The problem this site posed was one of mixed chemistry at close quarters. The target was a STAS domain-containing protein from an unclassified Streptomyces, and the binder was a nanobody, a single antibody domain that grips with three loops called CDRs. Every structure and outcome described here was computed rather than measured, so real binding could differ.

Target sequence: MLVVDVLGVFDGGAATQLCGLLVRMARTGQRAFVVDFERAAHCDPAGARQFVETMTRTLRGESFLAVVPGTVAGPALALAGADGLSGGSHGRLADAVAACGVLPLDELGEPAS

Starting binder sequence: DVQLVESGGGLVQPGGSLRLSCAYSGSISSNYFLDWYRQAPGKERELVAGITKAEKIRADSTNYADSVKGRFTISRDSAKNTVYLQMNSLKPEDTAVYYCNAVVFIGEGAYSYWGQGTQVTVSS

This is the structural model for those sequences.
């Protein structure tokens, strides 16, 4: 599972970099991604749309992609359709990580029995 | 344009080491990928190791294919415009042509450049 934080202004250039990173990491066999927008300073609606559209097209059914929209980027991500990504949108990073469907370990590292 | 030239390939015995170099020319901006790929005969080209620099996105600065973790190390010397791949504990399955790749991010664009490749052969 790969967790990526978005910092600063999320515009078309940042979306190009983020999409490039996720596609490149999928080539190494990575199947689960969480993108955390909580620390984004601003989110252009065009950048959000580019991100959602590109990832929907390129990470089809074989990959899990969830987002944590945050307060600043949430409206633009919702309009772009981020809830429709394979992992959906989550208010907290911990919930997005849990939704990845990986073997669950509690916060104390104990395996489920 | 970015031009990339690989060197340091050769024939080595299993368990041996090689250091690949990729000299690049041209301007690499503040946002880029610098990667080593490899391609064995009859196989698809695969990402071996990569360096990521992205100012607006926090992610691990280096990444490795699972098959090389702990054995290979990627590094960059910015003063020399060179990317290195230190390959230790080499195995016959590491035999391939190794390619240097750069992706440079400018505005909303991403531009990919490839070297010509260097052969690495690991044989007993």
């Amino acid at each position: 599972m790969l967790v990526v934080d978005v910092l600063g202004v999320f515009d078309g250039g940042a979306a190009t970099q983020l999409c490039g990173l996720l596609v490149r990491m999928a080539r190494t066999g990575q199947r689960a991604f969480v993108v955390d927008f909580e620390r984004a300073a601003h989110c252009d609606p065009a950048g959000a749309r580019q991100f959602v559209e590109t990832m929907t097209r390129t990470l089809r059914g074989e990959s899990f992609l969830a987002v944590v929209p945050g307060t600043v980027a949430g409206p633009a991500l919702a309009l772009a359709g981020a809830d429709g990504l394979s992992g959906g949108s989550h208010g907290r990073l911990a919930d997005a990580v849990a939704a990845c469907g990986v073997l669950p370990l509690d916060e104390l590292g104990e395996p489920a029995s | 344009d970015v031009q990339l030239v690989e060197s340091g390939g050769g024939l080595v015995q299993p368990g041996g080491s090689l250091r690949l170099s990729c000299a690049y020319s041209g301007s690499i901006s503040s946002n880029y990928f610098l990667d080593w790929y490899r391609q064995a005969p009859g196989k698809e080209r695969e990402l071996v190791a990569g360096i990521t620099k992205a100012e607006k996105i926090r992610a691990d600065s280096t990444n490795y294919a699972d098959s090389v973790k702990g054995r290979f190390t990627i590094s960059r010397d910015s003063a020399k415009n060179t990317v290195y791949l230190q390959m230790n504990s080499l195995k016959p399955e590491d035999t391939a042509v190794y390619y240097c790749n750069a992706v440079v991010f400018i505005g909303e664009g991403a531009y990919s450049y490839w070297g010509q490749g260097t052969q690495v052969t690991v044989s007993s």

Residues are numbered sequentially along each chain, not by an antibody scheme. The target's site combined a strand (L2 to V6), a glycine-rich loop (L7 to D11) and a helix running from G12 past T28. Greasy V4, L18 and L21 lay close to polar Q17, acidic D5 and D11, and basic R24. A binder therefore had to cover greasy surface while answering charges of both signs.

In the starting model, CDR1 set N31 against target Q17, F33 over G20, L21 and R24, and D35 in a salt bridge with R24. In CDR2, K56 paired with D11, I57 sat among V4, Q17 and L18, and R58 paired with D5. In CDR3, F105 covered T16 and Q17 while E108 rested on G12.

The first variant carried two edits, E55L in CDR2 and E108Q in CDR3, and was predicted to weaken affinity for the target greatly. Binder E55 had only grazed target Q17, whereas E108 lay against G12 and its backbone hydrogen-bonded to T16. The model found no trustworthy placement for the variant, so its new contacts cannot be read. Both edits removed a negative charge, which may have mattered, but the pair does not show which edit did the harm. The starting design stayed in place.

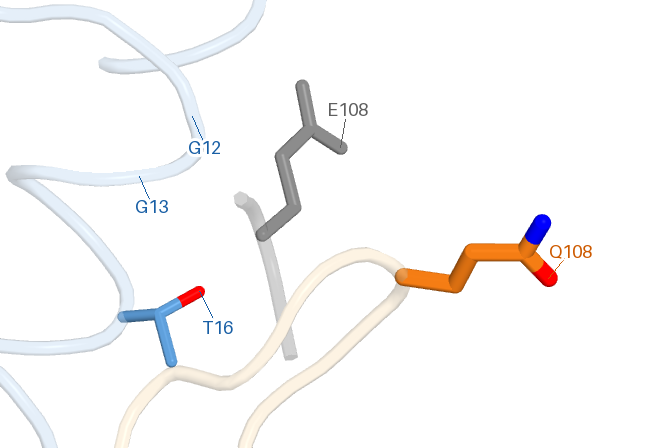
E108Q, with the old side chain in gray, the new one in orange and target residues G12, G13 and T16 in blue; the variant is laid onto the earlier design's pose. The close-ups each come from a single predicted structure, whose polar contacts are dashed; the text counts only contacts that most of the models share.

Next came F33L in CDR1, a large predicted regression from the best design so far. F33 had spread its ring over target residues G20, L21 and R24. Leucine is also greasy but smaller and not aromatic, so it probably covered less of that surface. No reliable pose emerged to confirm this, and F33 was kept.

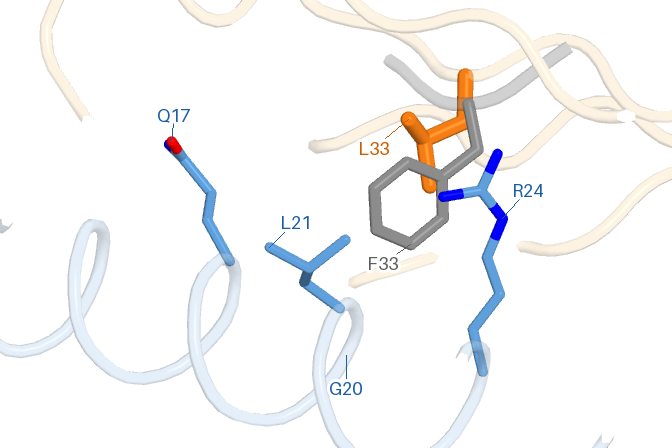
F33L beside target residues Q17, G20, L21 and R24, laid onto the earlier design's pose.

The edit I57V, in CDR2, was placed far below the best design so far by the prediction. I57 had nestled against target V4, Q17 and L18. Valine is just one carbon smaller and equally greasy, so some lost packing is plausible, but it hardly explains so large a fall. The variant's own pose was too uncertain to help, and isoleucine remained.

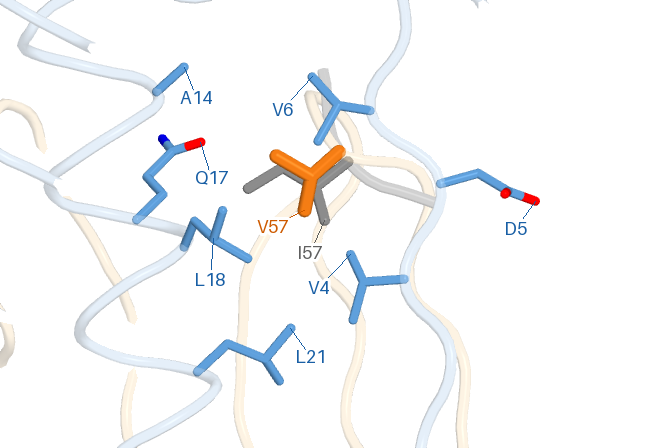
I57V among target residues V4, D5, V6, A14, Q17, L18 and L21.

The same edit returned with a partner, as N31L plus I57V. Carrying both, the binder was expected to attach to the target much less firmly. N31 had rested on target Q17, and leucine there exchanged a polar side chain for a greasy one. Since I57V had already done badly alone, this variant says little about N31L, except that it brought no rescue. Again the model gave no dependable contacts, and neither edit was kept.

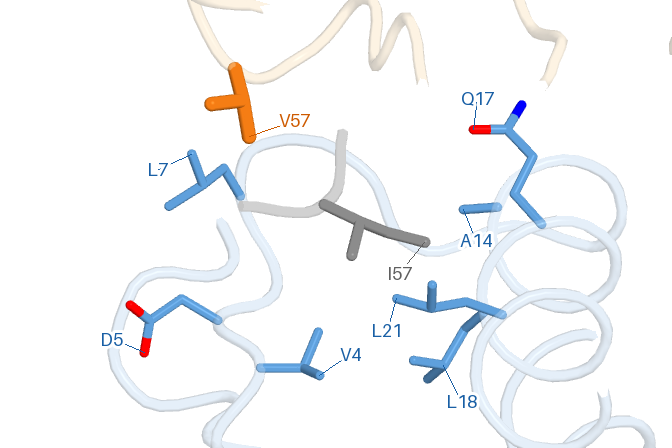
I57V, from the variant that also carried N31L, near target residues V4, D5, L7, A14, Q17, L18 and L21, laid onto the earlier design's pose.

G50Q and I57H, both in CDR2, were tried together, and the prediction was a large loss of affinity for the target. G50 had only brushed target R24, while I57 held its greasy position by V4 and L18. Histidine is more polar than isoleucine and probably suited those neighbors poorly. Without a settled pose, G50Q's share of the damage stays unknown. The starting design still stood.

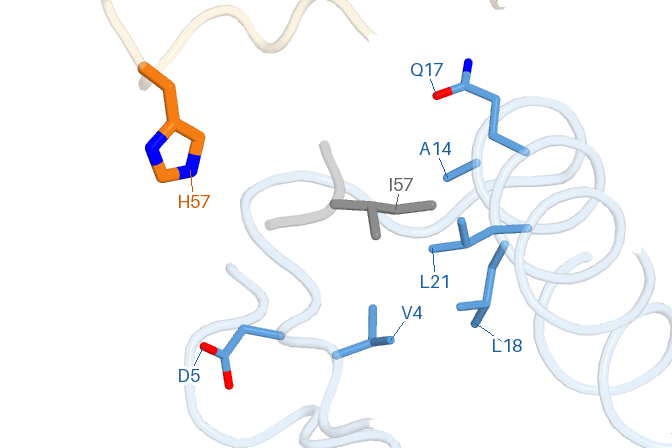
I57H near target residues V4, D5, A14, Q17, L18 and L21, laid onto the earlier design's pose.

I57Y tested a large aromatic side chain at the same position, and the model rated it a steep regression from the best design so far. Tyrosine is much bulkier than isoleucine and carries a polar hydroxyl, so it may not have fitted beside target V4, Q17 and L18. That remains an inference, because the predicted complex was not well defined. The edit was dropped.

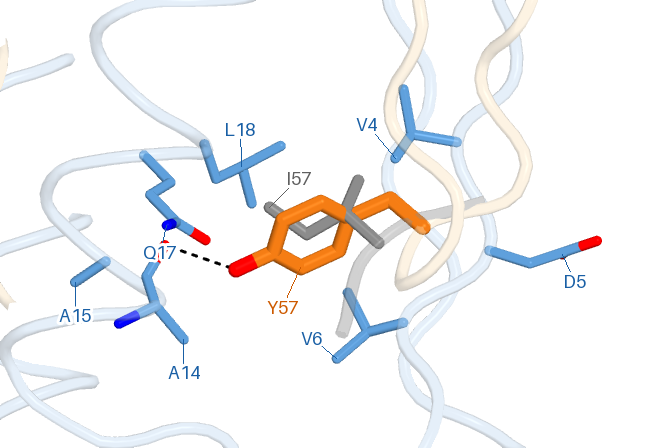
I57Y near target residues V4, D5, V6, A14, A15, Q17 and L18.

I57L was subtler, and its predicted place was also far below the best design so far. Leucine has the same number of carbons as isoleucine and is just as greasy; only the branching differs. The result hints that shape counted here as well as greasiness, though no firm pose was available to show how. I57 stayed.

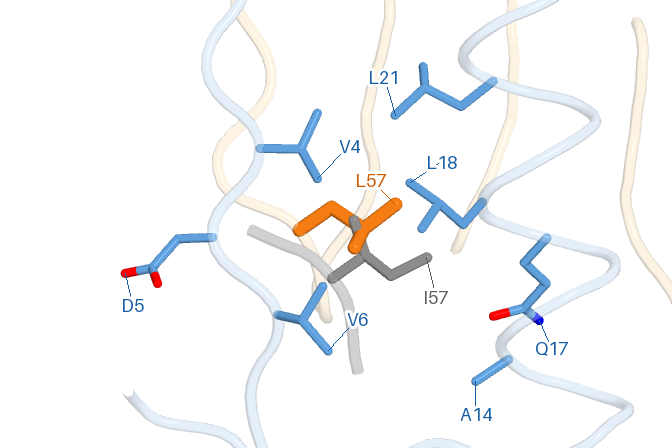
I57L near target residues V4, D5, V6, A14, Q17, L18 and L21.

K56R, one position earlier in CDR2, was expected to make the binder attach to the target more firmly, a plain gain. K56 had formed a salt bridge with target D11, lain against A14 and shared a backbone-to-backbone hydrogen bond with L7. Arginine kept all three and added a side-chain hydrogen bond to the backbone of V9. Its larger, still positive head group can form more hydrogen bonds, which probably helped. K56R was carried forward, so every later variant contained R56 unless that position was itself edited.

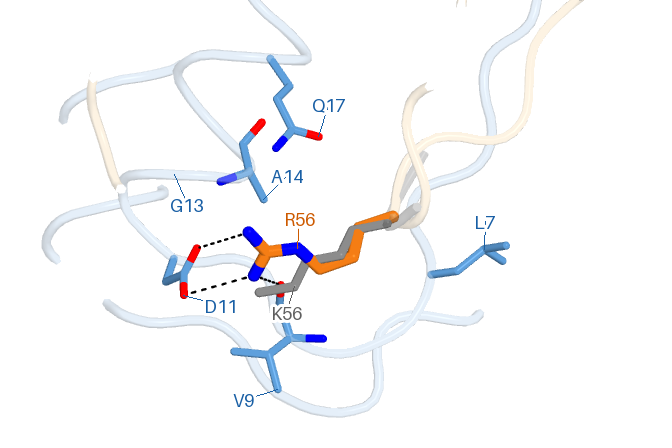
K56R near target residues L7, V9, D11, G13, A14 and Q17.

On this new background, N31G in CDR1 was predicted to weaken affinity for the target, by a plain but not drastic amount. N31 had rested on target Q17, and glycine, with no side chain, left only a glancing approach. The model also lost the hydrogen bond from R56 to the backbone of V9. Losing the asparagine side chain probably accounts for part of the drop. N31 was retained.

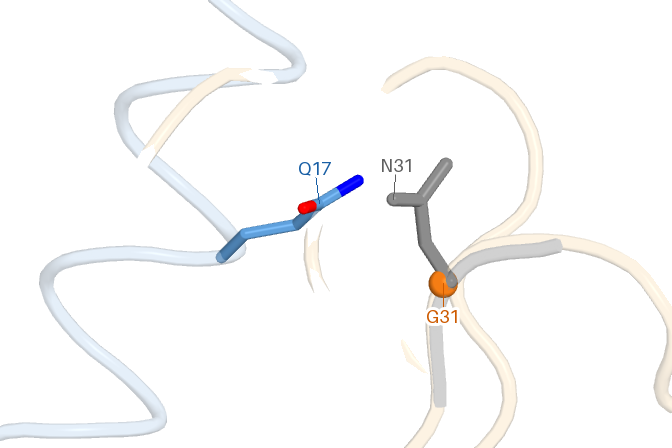
N31G beside target residue Q17.

E108D and A110S, both in CDR3, came next, with essentially no predicted change from the best design so far. D108 kept the negative charge, the contact with target G12 and the backbone hydrogen bond to T16. Its side chain also gained a hydrogen bond to the backbone of G13, yet no overall benefit appeared. At position 110, alanine and serine alike only skirted T16, so little change would be expected there. The pair was not adopted.

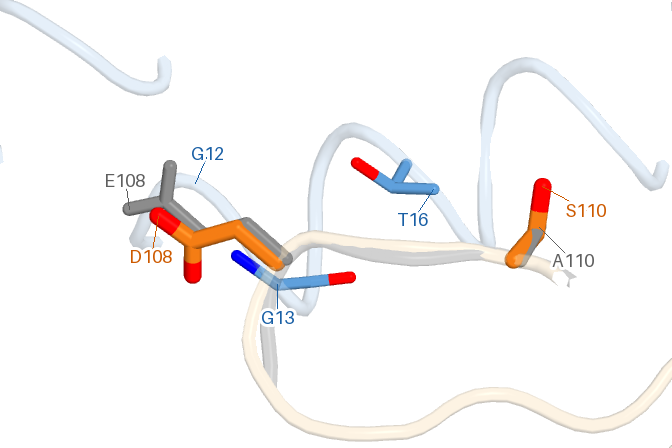
E108D and A110S near target residues G12, G13 and T16.

E108D appeared again, now with K53N from CDR2, and the prediction put this variant level with the best design so far. K53 had no lasting contact with the target, and neither did N53, so losing that positive charge probably mattered little. D108 made the same contacts as before, including the added bond to the backbone of G13. E108 and K53 both stayed.

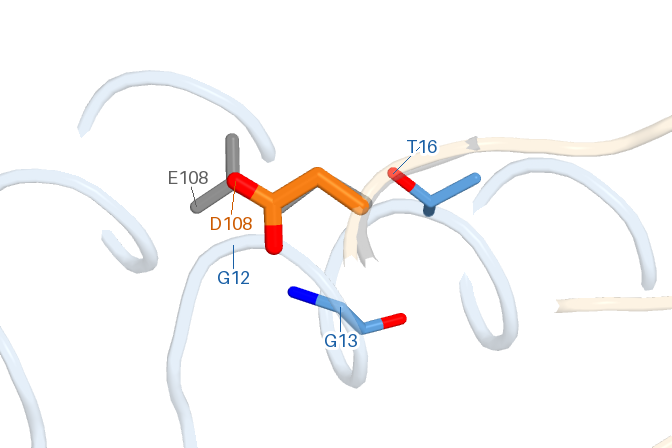
E108D, from the variant that also carried K53N, near target residues G12, G13 and T16.

With G50R and E108T together, the binder was expected to hold the target far less firmly. G50 lay close to target R24, so arginine there may have set two positive charges near each other. Threonine, meanwhile, removed the negative charge beside G12. Either edit could have done the damage, and the model offered no credible pose to separate them. Both were rejected.

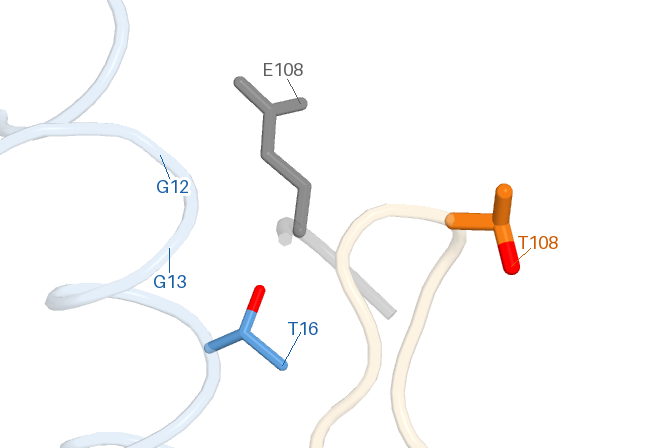
E108T near target residues G12, G13 and T16, laid onto the earlier design's pose.

G109T, the neighboring CDR3 position, was predicted to leave affinity for the target about as it was. Both glycine and threonine made only slight contact with target T16. The added side chain apparently found nothing useful to hold and nothing serious to clash with. The best design so far was unchanged.

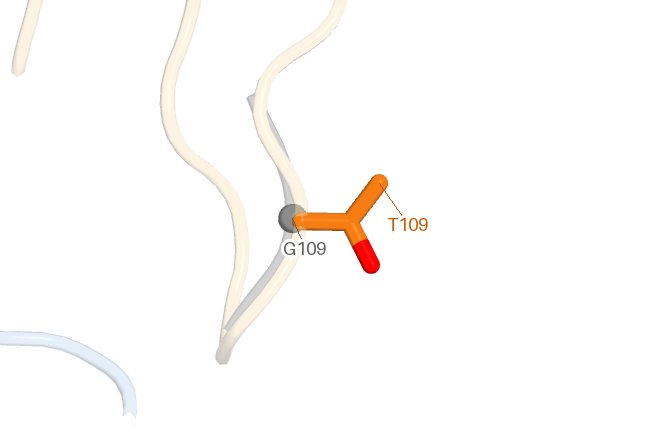
G109T, with no target residue close enough to be drawn.

I51L, in CDR2, was a plain regression from the best design so far, according to the prediction. The backbone of I51 had hydrogen-bonded to target R24, and L51 only skimmed that residue. Two more hydrogen bonds disappeared: R56 to the backbone of V9, and the backbone pairing of R58 with D5. In return, T52 and I57 gained contact with L21, and A54 with Q17. The lost hydrogen bonds probably outweighed the new packing. I51 was kept.

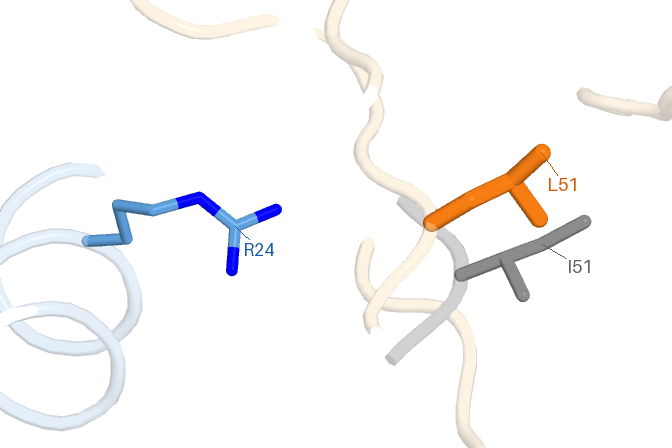
I51L beside target residue R24.

A54L in CDR2 was paired with E108D, and the prediction placed this variant far above the best design so far. A54 had hardly reached target Q17, while L54 lay against both Q17 and L21, probably burying more greasy surface. D108 repeated its earlier contacts with G12, G13 and T16. Because E108D had twice come out level in other pairs, leucine is the likelier source of the gain, but A54L was never tested alone. Both edits were carried forward, joining K56R.

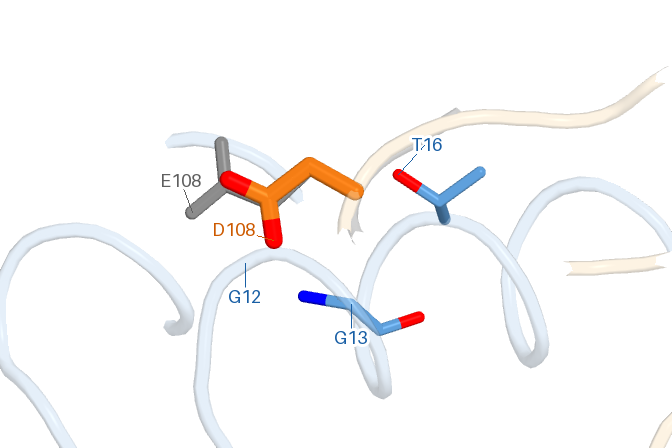
E108D, from the variant that also carried A54L, near target residues G12, G13 and T16.

L54H and D108S then altered both of those positions, and the binder was expected to attach to the target much less firmly. H54 gained a hydrogen bond to target Q17 and still lay against it, but lost L21. S108 kept its backbone hydrogen bond to T16, but lost the contact with G12 and the bond to the backbone of G13. Less greasy cover and a missing negative charge may both have contributed; the pair cannot apportion blame. L54 and D108 remained.

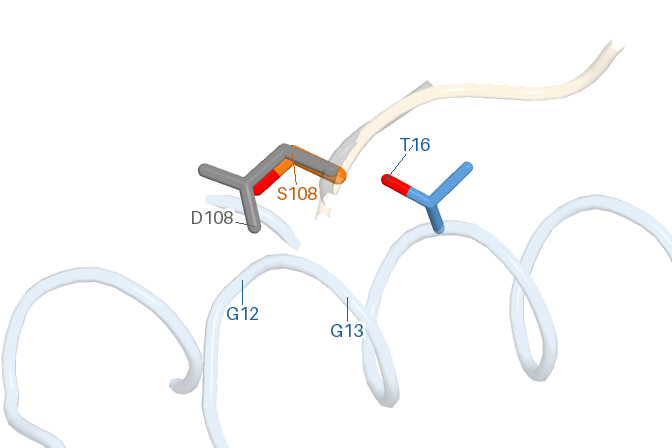
D108S near target residues G12, G13 and T16.

D35Y in CDR1 and R56H in CDR2 formed the next variant, with a large predicted loss of affinity for the target. D35 had made a salt bridge with target R24, which an uncharged tyrosine cannot do. R56 had bridged to D11, and histidine is usually mostly uncharged near neutral pH. Weakened charge pairing is thus a reasonable inference, though no reliable pose showed it and the edits were not separated. Neither was kept.

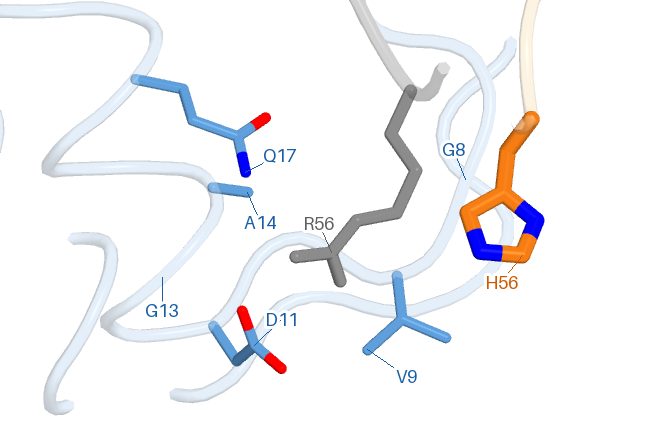
R56H near target residues G8, V9, D11, G13, A14 and Q17, laid onto the earlier design's pose.

D35E and L54I were both conservative edits, and together they were predicted to be a large regression from the best design so far. E35 kept its salt bridge and contact with target R24, but I54 touched only Q17, no longer L21. Elsewhere, N31 came away from Q17, and I51 and T52 lost their hydrogen bonds to R24. T52 gained contact with L21, and I57 with V4 and V6. Those losses may explain the fall, but not which edit caused it. Both were set aside.

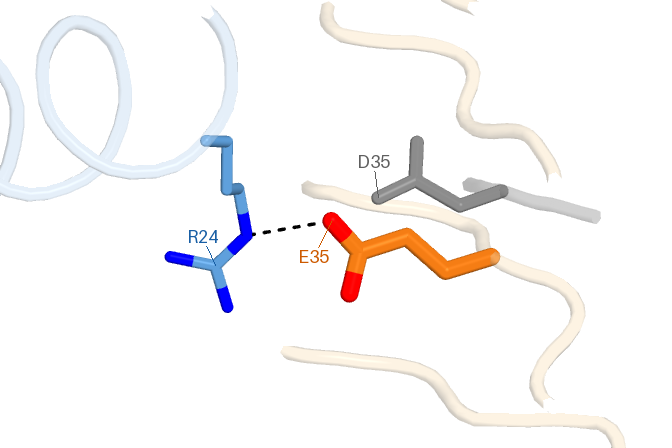
D35E beside target residue R24.

The overall best was therefore the starting nanobody with A54L, K56R and E108D, predicted to bind far better than the start.

Final binder sequence: DVQLVESGGGLVQPGGSLRLSCAYSGSISSNYFLDWYRQAPGKERELVAGITKLERIRADSTNYADSVKGRFTISRDSAKNTVYLQMNSLKPEDTAVYYCNAVVFIGDGAYSYWGQGTQVTVSS

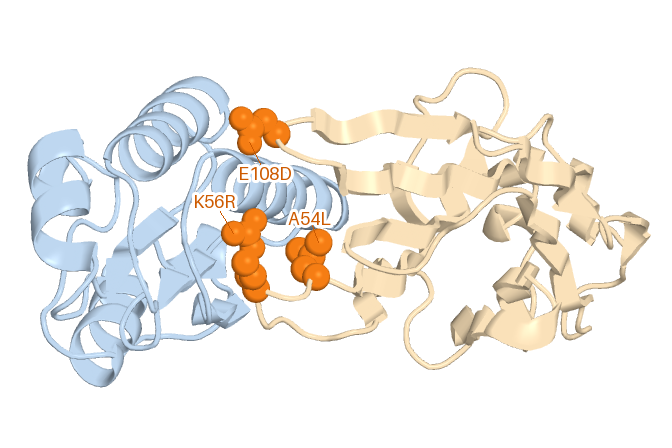
The whole final complex, with the target in pale blue, the binder in pale orange and the side chains at 54, 56 and 108 as orange spheres.

For this target, the predictions favored a binder that matches each patch in kind. Position 57 needed isoleucine beside Q17 and L18: valine, leucine and tyrosine each failed alone. Position 33 favored phenylalanine over leucine against G20, L21 and R24, and position 51 favored isoleucine over leucine. At 54, leucine reaching Q17 and L21 looked best, though every edit there came with a partner.

Charge mattered too. Position 56 favored arginine over lysine, facing D11 and the backbone of V9. An acid at 35 suited R24, with aspartate the safer choice, although both edits there were paired. At 108, glutamate and aspartate looked interchangeable in two pairs, while glutamine, threonine and serine appeared only in variants that fell sharply. Asparagine at 31 was better than glycine beside Q17.

The predictions advise against reshaping position 57, removing the acid at 108 or, more tentatively, enlarging G50 near R24. Positions 53, 109 and 110 tolerated the edits tried, but offered no predicted gain.